The target is the bacterial nitrogen regulatory protein P-II.

Target sequence: MKRITAIIKPFKLDEVREALAEAGLTGLTVTEVKGFGRQKGHTELYRGAEYVVDFLPKVKIEVVVTDAQCEEVIDAIVGAARTGKIGDGKIFVSPIDRVIRIRTGEENEAAI

Starting nanobody, numbered sequentially along the chain: QVQLQESGGGLVQPGGSLRLSCAASGFPVENYNMSWVRQAPGEGREWVSYIRLIGDPTYYADSVKGRFTIARDNVKNTLYLLMDSLKSDDTAVYYCARVRPGKYSGENLGNLDVWGQGTQVTVSS

Co-folded model of the target and the binder:
Amino acid sequence: MKRITAIIKPFKLDEVREALAEAGLTGLTVTEVKGFGRQKGHTELYRGAEYVVDFLPKVKIEVVVTDAQCEEVIDAIVGAARTGKIGDGKIFVSPIDRVIRIRTGEENEAAI
Amino acid sequence: QVQLQESGGGLVQPGGSLRLSCAASGFPVENYNMSWVRQAPGEGREWVSYIRLIGDPTYYADSVKGRFTIARDNVKNTLYLLMDSLKSDDTAVYYCARVRPGKYSGENLGNLDVWGQGTQVTVSS
Repeated sequence: MKRITAIIKPFKLDEVREALAEAGLTGLTVTEVKGFGRQKGHTELYRGAEYVVDFLPKVKIEVVVTDAQCEEVIDAIVGAARTGKIGDGKIFVSPIDRVIRIRTGEENEAAI
Repeated sequence: QVQLQESGGGLVQPGGSLRLSCAASGFPVENYNMSWVRQAPGEGREWVSYIRLIGDPTYYADSVKGRFTIARDNVKNTLYLLMDSLKSDDTAVYYCARVRPGKYSGENLGNLDVWGQGTQVTVSS
């Protein structure tokens, strides 16, 4: 089992959700985050002084998949989220040892 | 408005080379896994090659491995099939096709949702 974590541009969320549904996934977690990277910030004024604001809004998506689904889900997310411009984000893939559905106690692949 | 248009087919002698092109419109080719499929006279469609959108890994049918190369140009929004060491058995109509969003394998023809019209390749002395 793998956890797929995707940091994407906020305006791509609906397209990624659609692609994941096409891949047969309807359960996902979404978190609003701030990102810093190669995408340049902009100049703002604070108490009369200029400074560069480097953090930009991003969305973090998390989904847990079987090992067999992993590559298909990665392709779905990249295909939906990619613009070809700086700030498209990254995907992180982590192993998951156990999954437990809180309501039923179902474990692992039965709980996904 | 999603379309694929193949070109570059023709008559070639055994051992010759051809480059097929597939111009895509209505979608960016870099965001999809993409396939080449061929159909010989009187036969069903046979998967030839596909290229993955991540890192551009390439996959080939055993019958063409080592002789054919799939590539894409994201600036021109075009998929290519470079065919070397052509044999008479390579005579077919060649189609490019897009892998459906949310699917992975371009080898499975059921995963292909947009097809070009095809270009004829004839290998004959």

All structures and effects on binding described here come from computation, not experiment.

Y104, in the binder's CDR3, rests against E71 and E72 on a target helix. What does Y104K do beside these acidic residues?

Result: The predicted effect is neutral, and the starting design remains the parent sequence. K104 touches target E72 and hydrogen-bonds to it through its own backbone, but loses E71 and forms no salt bridge. The gain and loss may roughly cancel.

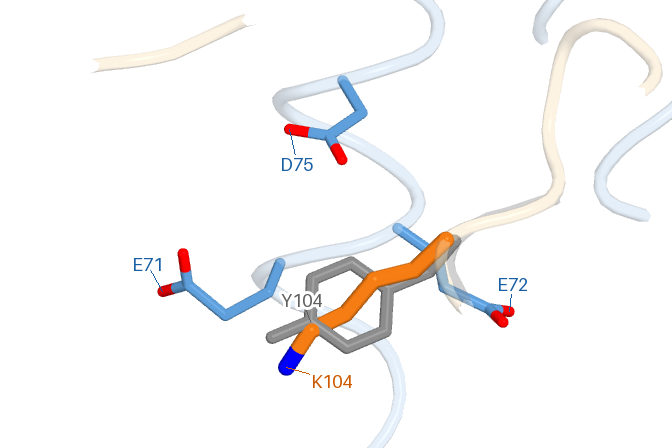
Y104K, with the old side chain gray, the new one orange, and target E71, E72 and D75 blue. Here and below, any dashes link polar atoms that lie close in one sampled model; only those that persist from model to model count as bonds in the text.

Y104W puts a larger aromatic group where tyrosine meets target E71 and E72. How does this variant compare?

Result: The modelled interaction gets weaker, so tyrosine stays. W104 keeps only the contact with E72, suggesting that the larger ring fits this stretch of helix less well.

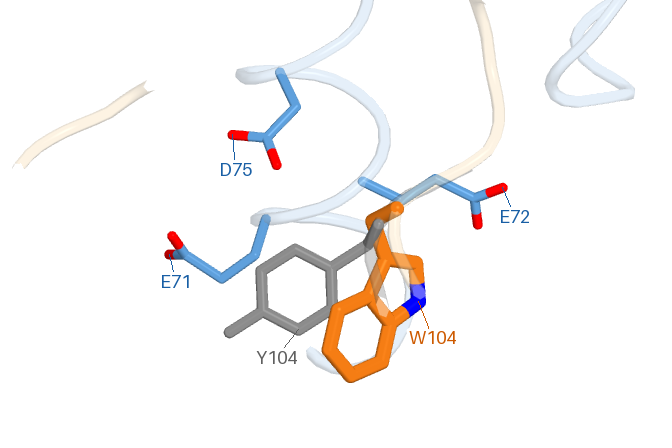
Y104W beside target E71, E72 and D75.

In CDR1, N31 lies against target G79 and R82, where the helix gives way to a loop, and hydrogen-bonds to the R82 backbone. What happens with N31L?

Result: The modelled interface deteriorates sharply, and the mutation is dropped. No reliable bound arrangement emerges. Leucine is close to asparagine in size but lacks its amide, so the loss of side-chain hydrogen bonding is a plausible cause.

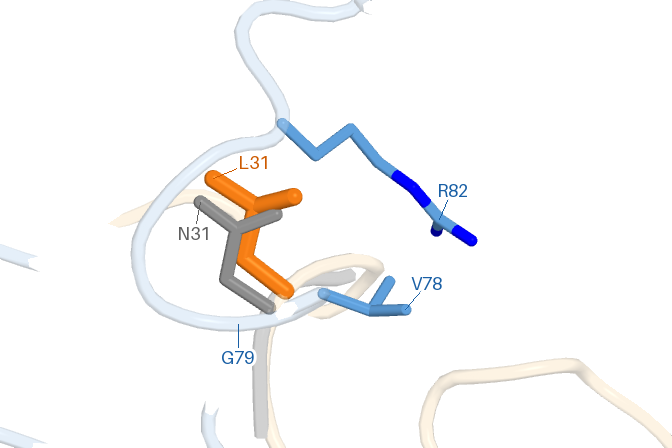
N31L near target V78, G79 and R82.

R52, in CDR2, lies against target E71 and D75 and forms salt bridges with both. What is the effect of R52Y?

Result: The predicted effect is strongly negative, and R52 is retained. The variant cannot be placed on the target with confidence. Tyrosine can donate a hydrogen bond, but that is probably a poor substitute for a positive charge between two carboxylates.

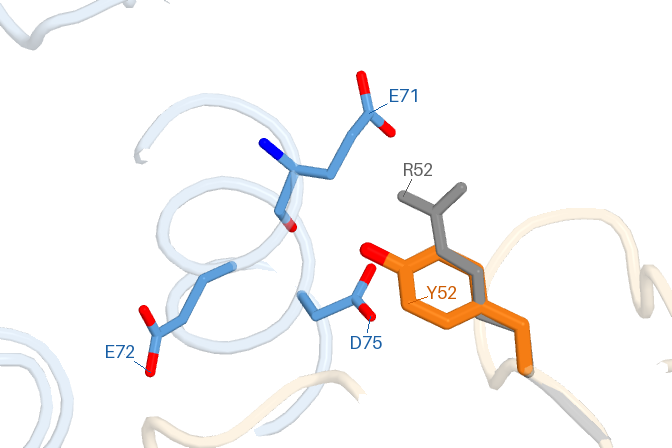
R52Y laid onto the parent's pose, with target E71, E72 and D75.

How does the binder respond to R52F, which exchanges the arginine bridging target E71 and D75 for a nonpolar ring?

Result: The modelled interaction gets much weaker, with no dependable pose, and the parent sequence stands. Phenylalanine would likely shield the acidic groups from water while offering them no polar partner.

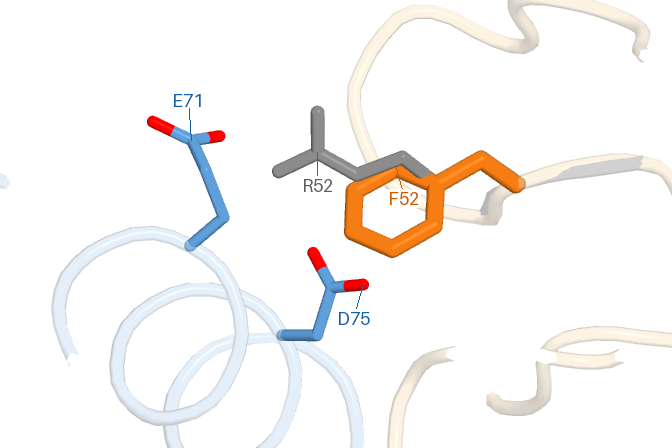
R52F superimposed on the parent's pose beside target E71 and D75.

R52G removes the side chain that pairs with target E71 and D75. What follows?

Result: The modelled interface deteriorates greatly, leaving the binding geometry uncertain, and glycine is not adopted. Since glycine adds no bulk, crowding alone seems unlikely to explain this position's sensitivity.

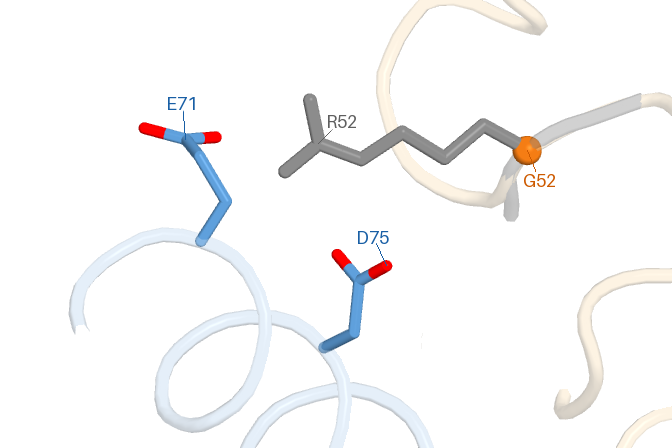
R52G laid onto the parent's pose, with target E71 and D75.

N33, in CDR1, makes a hydrogen bond to target D75. What does another polar side chain do there, as in N33H?

Result: There is a large negative predicted effect, so N33 stays. The variant has no well-defined placement. Histidine can form hydrogen bonds, but its bulkier ring may hold the donor at an unsuitable distance or angle.

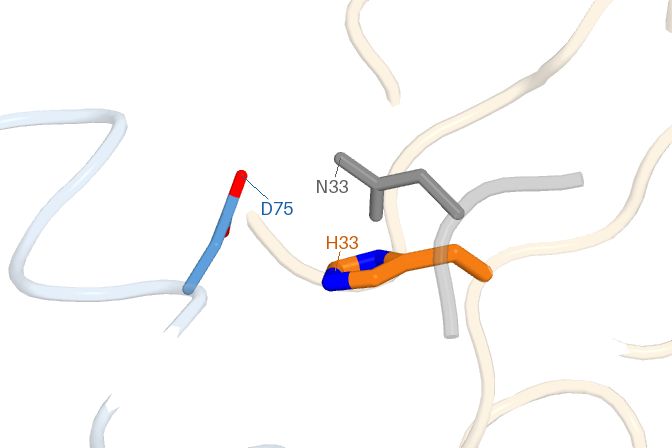
N33H next to target D75.

R52S places a small polar residue where the binder's arginine forms salt bridges with target E71 and D75. How does it fare?

Result: The modelled interaction becomes far weaker, and the variant is set aside without a trustworthy pose. Serine is short and uncharged. Aromatic, minimal and polar replacements all suffer, which points to a need for arginine's charge and reach.

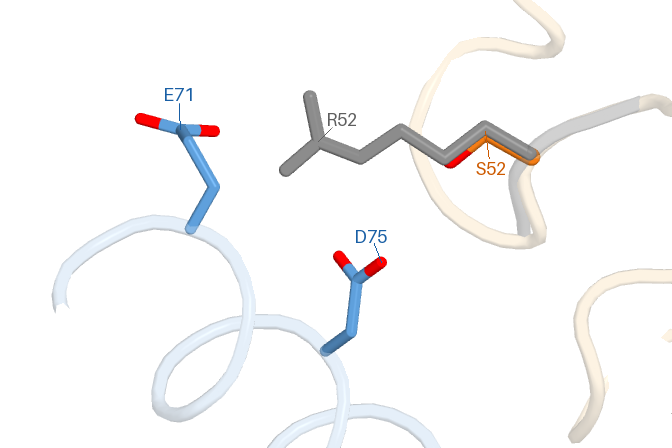
R52S superimposed on the parent's pose near target E71 and D75.

What happens when N33Y replaces the binder asparagine that hydrogen-bonds to target D75?

Result: The modelled interface deteriorates severely, and the parent sequence is unchanged. No convincing complex is predicted. Tyrosine carries its donor much farther from the backbone, so, like histidine, it may be too large to reproduce the bond.

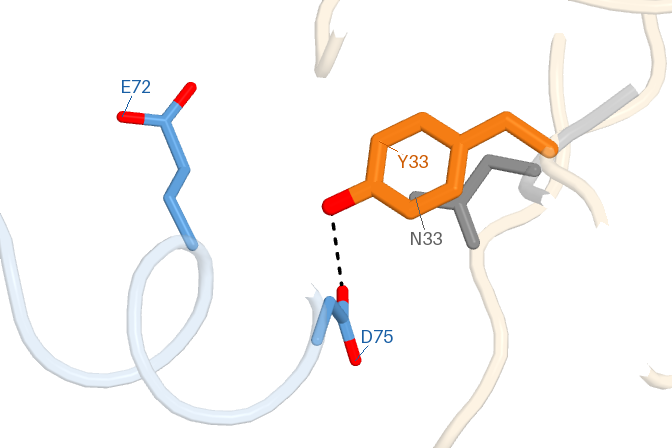
N33Y with target E72 and D75.

L53, in CDR2, nestles against target D75 and V78, while its backbone hydrogen-bonds to target R82. What does L53E do?

Result: The predicted effect is very negative, and leucine is kept. The variant's position on the target is unresolved. Although R82 is nearby, glutamate probably pays for placing a negative charge beside D75 and for giving up hydrophobic contact with V78.

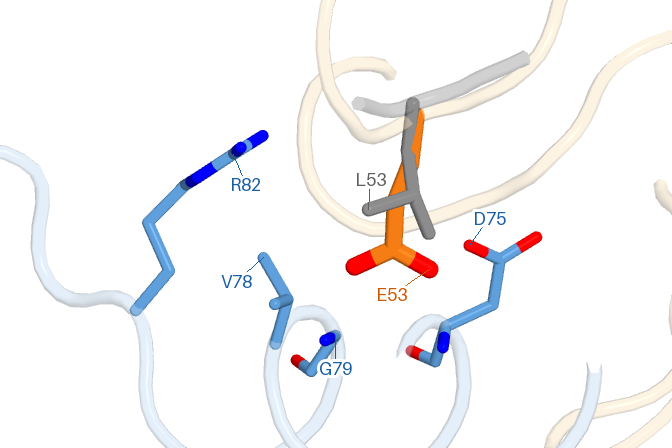
L53E laid onto the parent's pose, with target D75, V78, G79 and R82.

L53W offers a larger hydrophobic side chain where the binder's leucine touches target D75 and V78. How does the interaction change?

Result: The modelled interaction gets much weaker, so this mutation is also discarded. No reliable pose is found. Hydrophobicity alone appears insufficient, and the space may be too tight for an indole ring.

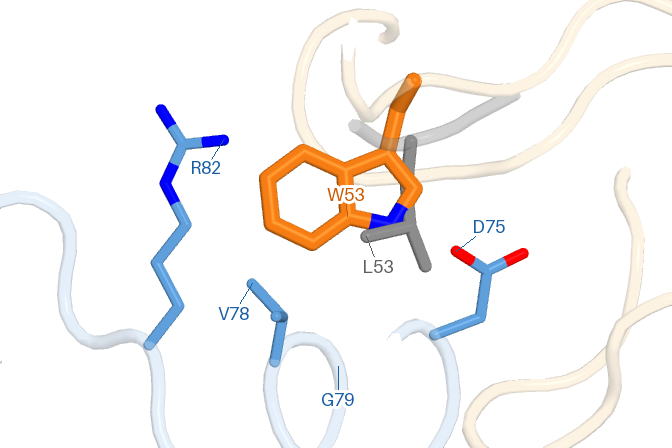
L53W near target D75, V78, G79 and R82.

G102, in CDR3, only grazes target A19, E22, A23, E72 and A76, which belong to two helices. What is the effect of G102R?

Result: The modelled interface deteriorates, and glycine stays. R102 contacts target A19 and E22 and forms a salt bridge with E22. However, binder N31 loses its contact with target G79 and its bond to the R82 backbone, and binder I54 loses target D75. Accommodating arginine may shift the binder enough to outweigh the new bridge.

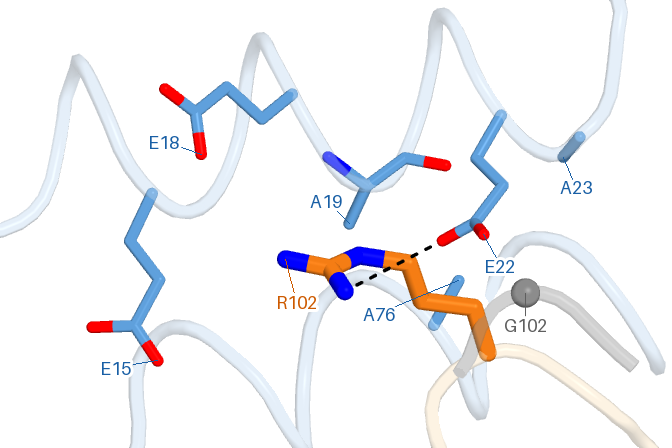
G102R among target E15, E18, A19, E22, A23 and A76.

G102V adds a compact nonpolar side chain where the binder's glycine skims those two target helices. How does this variant compare?

Result: Its predicted effect is negative, and it is not carried forward. With no dependable pose, the cause is uncertain. Both mutations at 102 are consistent with limited space or with a loop shape that relies on glycine.

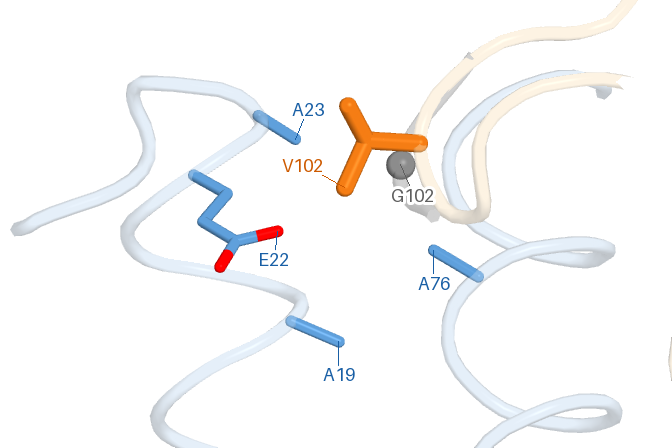
G102V beside target A19, E22, A23 and A76.

Binder N31 touches target G79 and R82 and bonds to the R82 backbone. What happens when N31Q lengthens it by one methylene group?

Result: The modelled interaction gets far weaker, so asparagine remains. The variant has no clear binding geometry despite keeping an amide, suggesting that the exact position of that group matters.

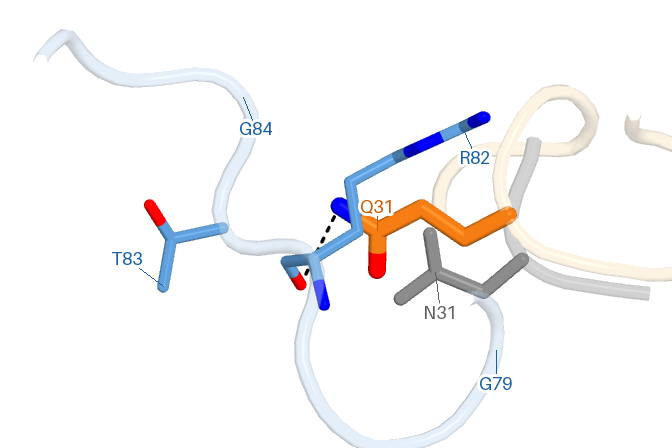
N31Q with target G79, R82, T83 and G84.

N31S shortens the same binder residue, which meets target G79 and R82, while keeping it polar. What follows?

Result: The predicted effect is negative, though less so than with leucine or glutamine, and the parent sequence stands. S31 still touches target G79 but loses R82, while binder R52 no longer packs against target E71. Serine probably fits the space but falls short of the hydrogen-bond partner.

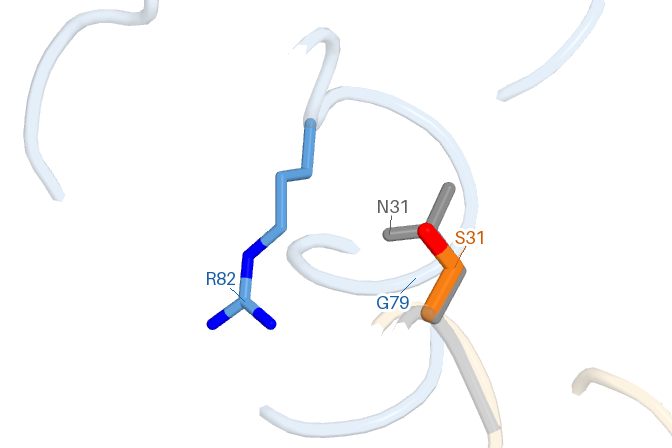
N31S beside target G79 and R82.

P101, in CDR3, makes only glancing contact with target E22. What does P101R do?

Result: The modelled interface improves, and this variant becomes the parent sequence. R101 lies against target A19 and G79 and hydrogen-bonds to the G79 backbone. Its length appears to let it span the two helices and reach a carbonyl near the end of one. The contrast with G102R suggests that where an arginine points matters as well as its charge.

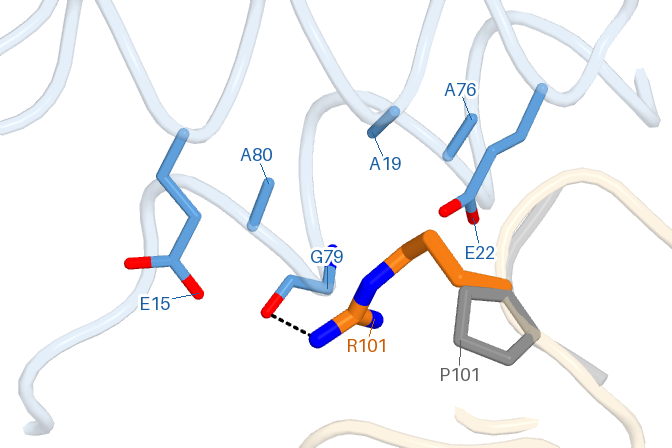
P101R among target E15, A19, E22, A76, G79 and A80.

P57, in CDR2, has no consistent contact with the target. What happens when P57E is added to the parent sequence carrying P101R?

Result: The modelled interaction gets stronger, and P57E joins the parent sequence. E57 has no consistent target contact either, so the contacts do not explain the gain. An indirect effect on CDR2 conformation is possible.

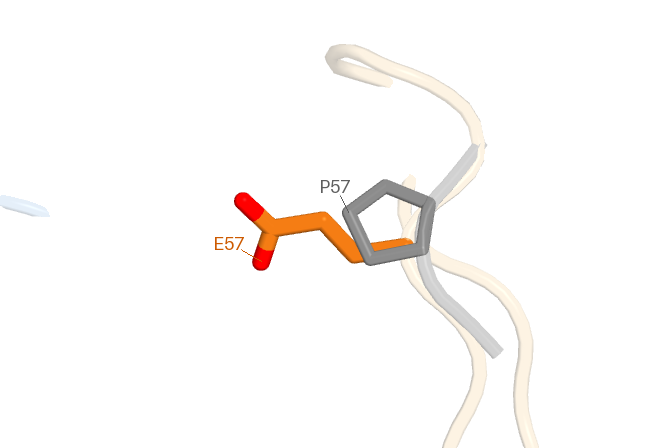
P57E, with no target residue close enough to be drawn.

E30, in CDR1, rests against target R82 and hydrogen-bonds to it through the binder's backbone. With P101R and P57E in place, what is the effect of E30G?

Result: The modelled interaction is essentially unchanged, and the parent sequence keeps E30. G30 loses the packing but preserves the backbone bond, while binder Y104 gains a bond from its backbone to target E72. The glutamate side chain seems dispensable, although the new bond may offset its loss.

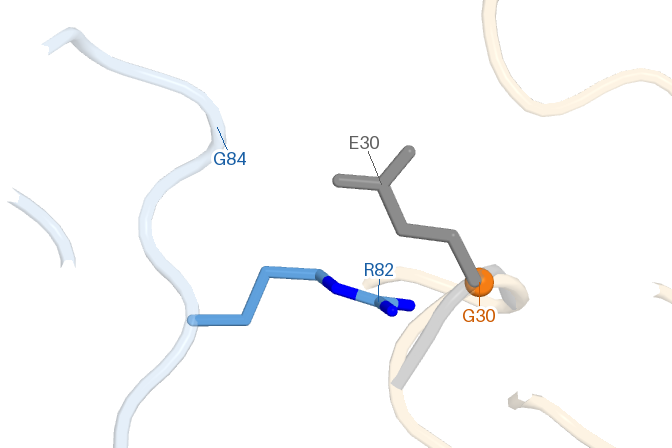
E30G near target R82 and G84.

E30W puts a bulky aromatic group where the binder's glutamate touches target R82. How does this variant fare?

Result: The predicted effect is about neutral, and the mutation is not adopted. W30 keeps both the packing and the backbone bond to R82. Elsewhere, binder N31 loses its bond to the R82 backbone, and binder I54 and R101 lose contact with target I74 and E22, respectively. The contacts do not show why these losses cost so little.

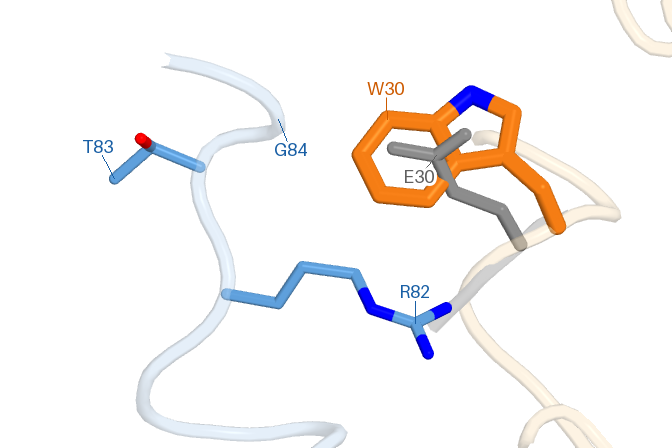
E30W beside target R82, T83 and G84.

The best design overall carries P101R and P57E: QVQLQESGGGLVQPGGSLRLSCAASGFPVENYNMSWVRQAPGEGREWVSYIRLIGDETYYADSVKGRFTIARDNVKNTLYLLMDSLKSDDTAVYYCARVRRGKYSGENLGNLDVWGQGTQVTVSS

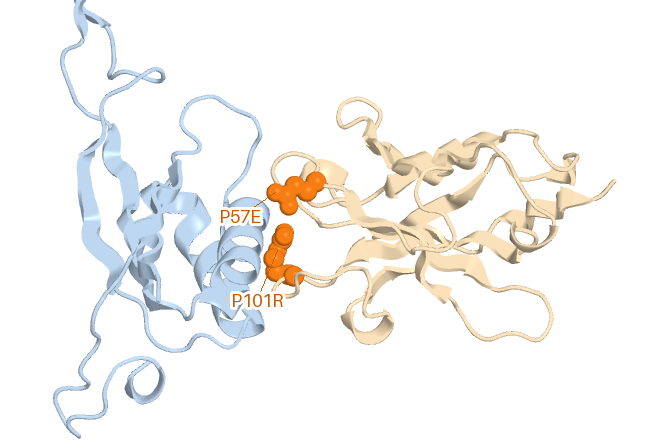
The final complex, with the target pale blue, the binder pale orange, and the side chains introduced by P101R and P57E as orange spheres.

The modelled interaction is much stronger than that of the starting nanobody, although the interface is predicted with only moderate confidence. R101 contacts target E22 as well as A19 and G79 in this design, while a salt bridge between binder R100 and target E22, present at the start, is absent.

Along the target helix bearing E71, D75 and V78, the predictions favor a binder with arginine at 52 for the salt bridges, a compact amide at 33 for the bond to D75, and a medium-sized hydrophobic leucine at 53. Binder I54 adds packing against target I74, D75 and V78, though it is never varied. Near the end of that helix, they favor side chains that reach the target's backbone: asparagine at 31 for G79 and R82, and arginine at 101 for G79. They also prefer glycine at 102 and, for reasons that remain unclear, glutamate over proline at 57.

Binder position 30, which bonds through its backbone, tolerates very different side chains, and 104 accepts tyrosine or lysine. The predictions disfavor removing the charge at 52, placing rings at 33, changing the length or polarity of 31, putting an acid or a bulky ring at 53, adding a side chain at 102, and using tryptophan at 104.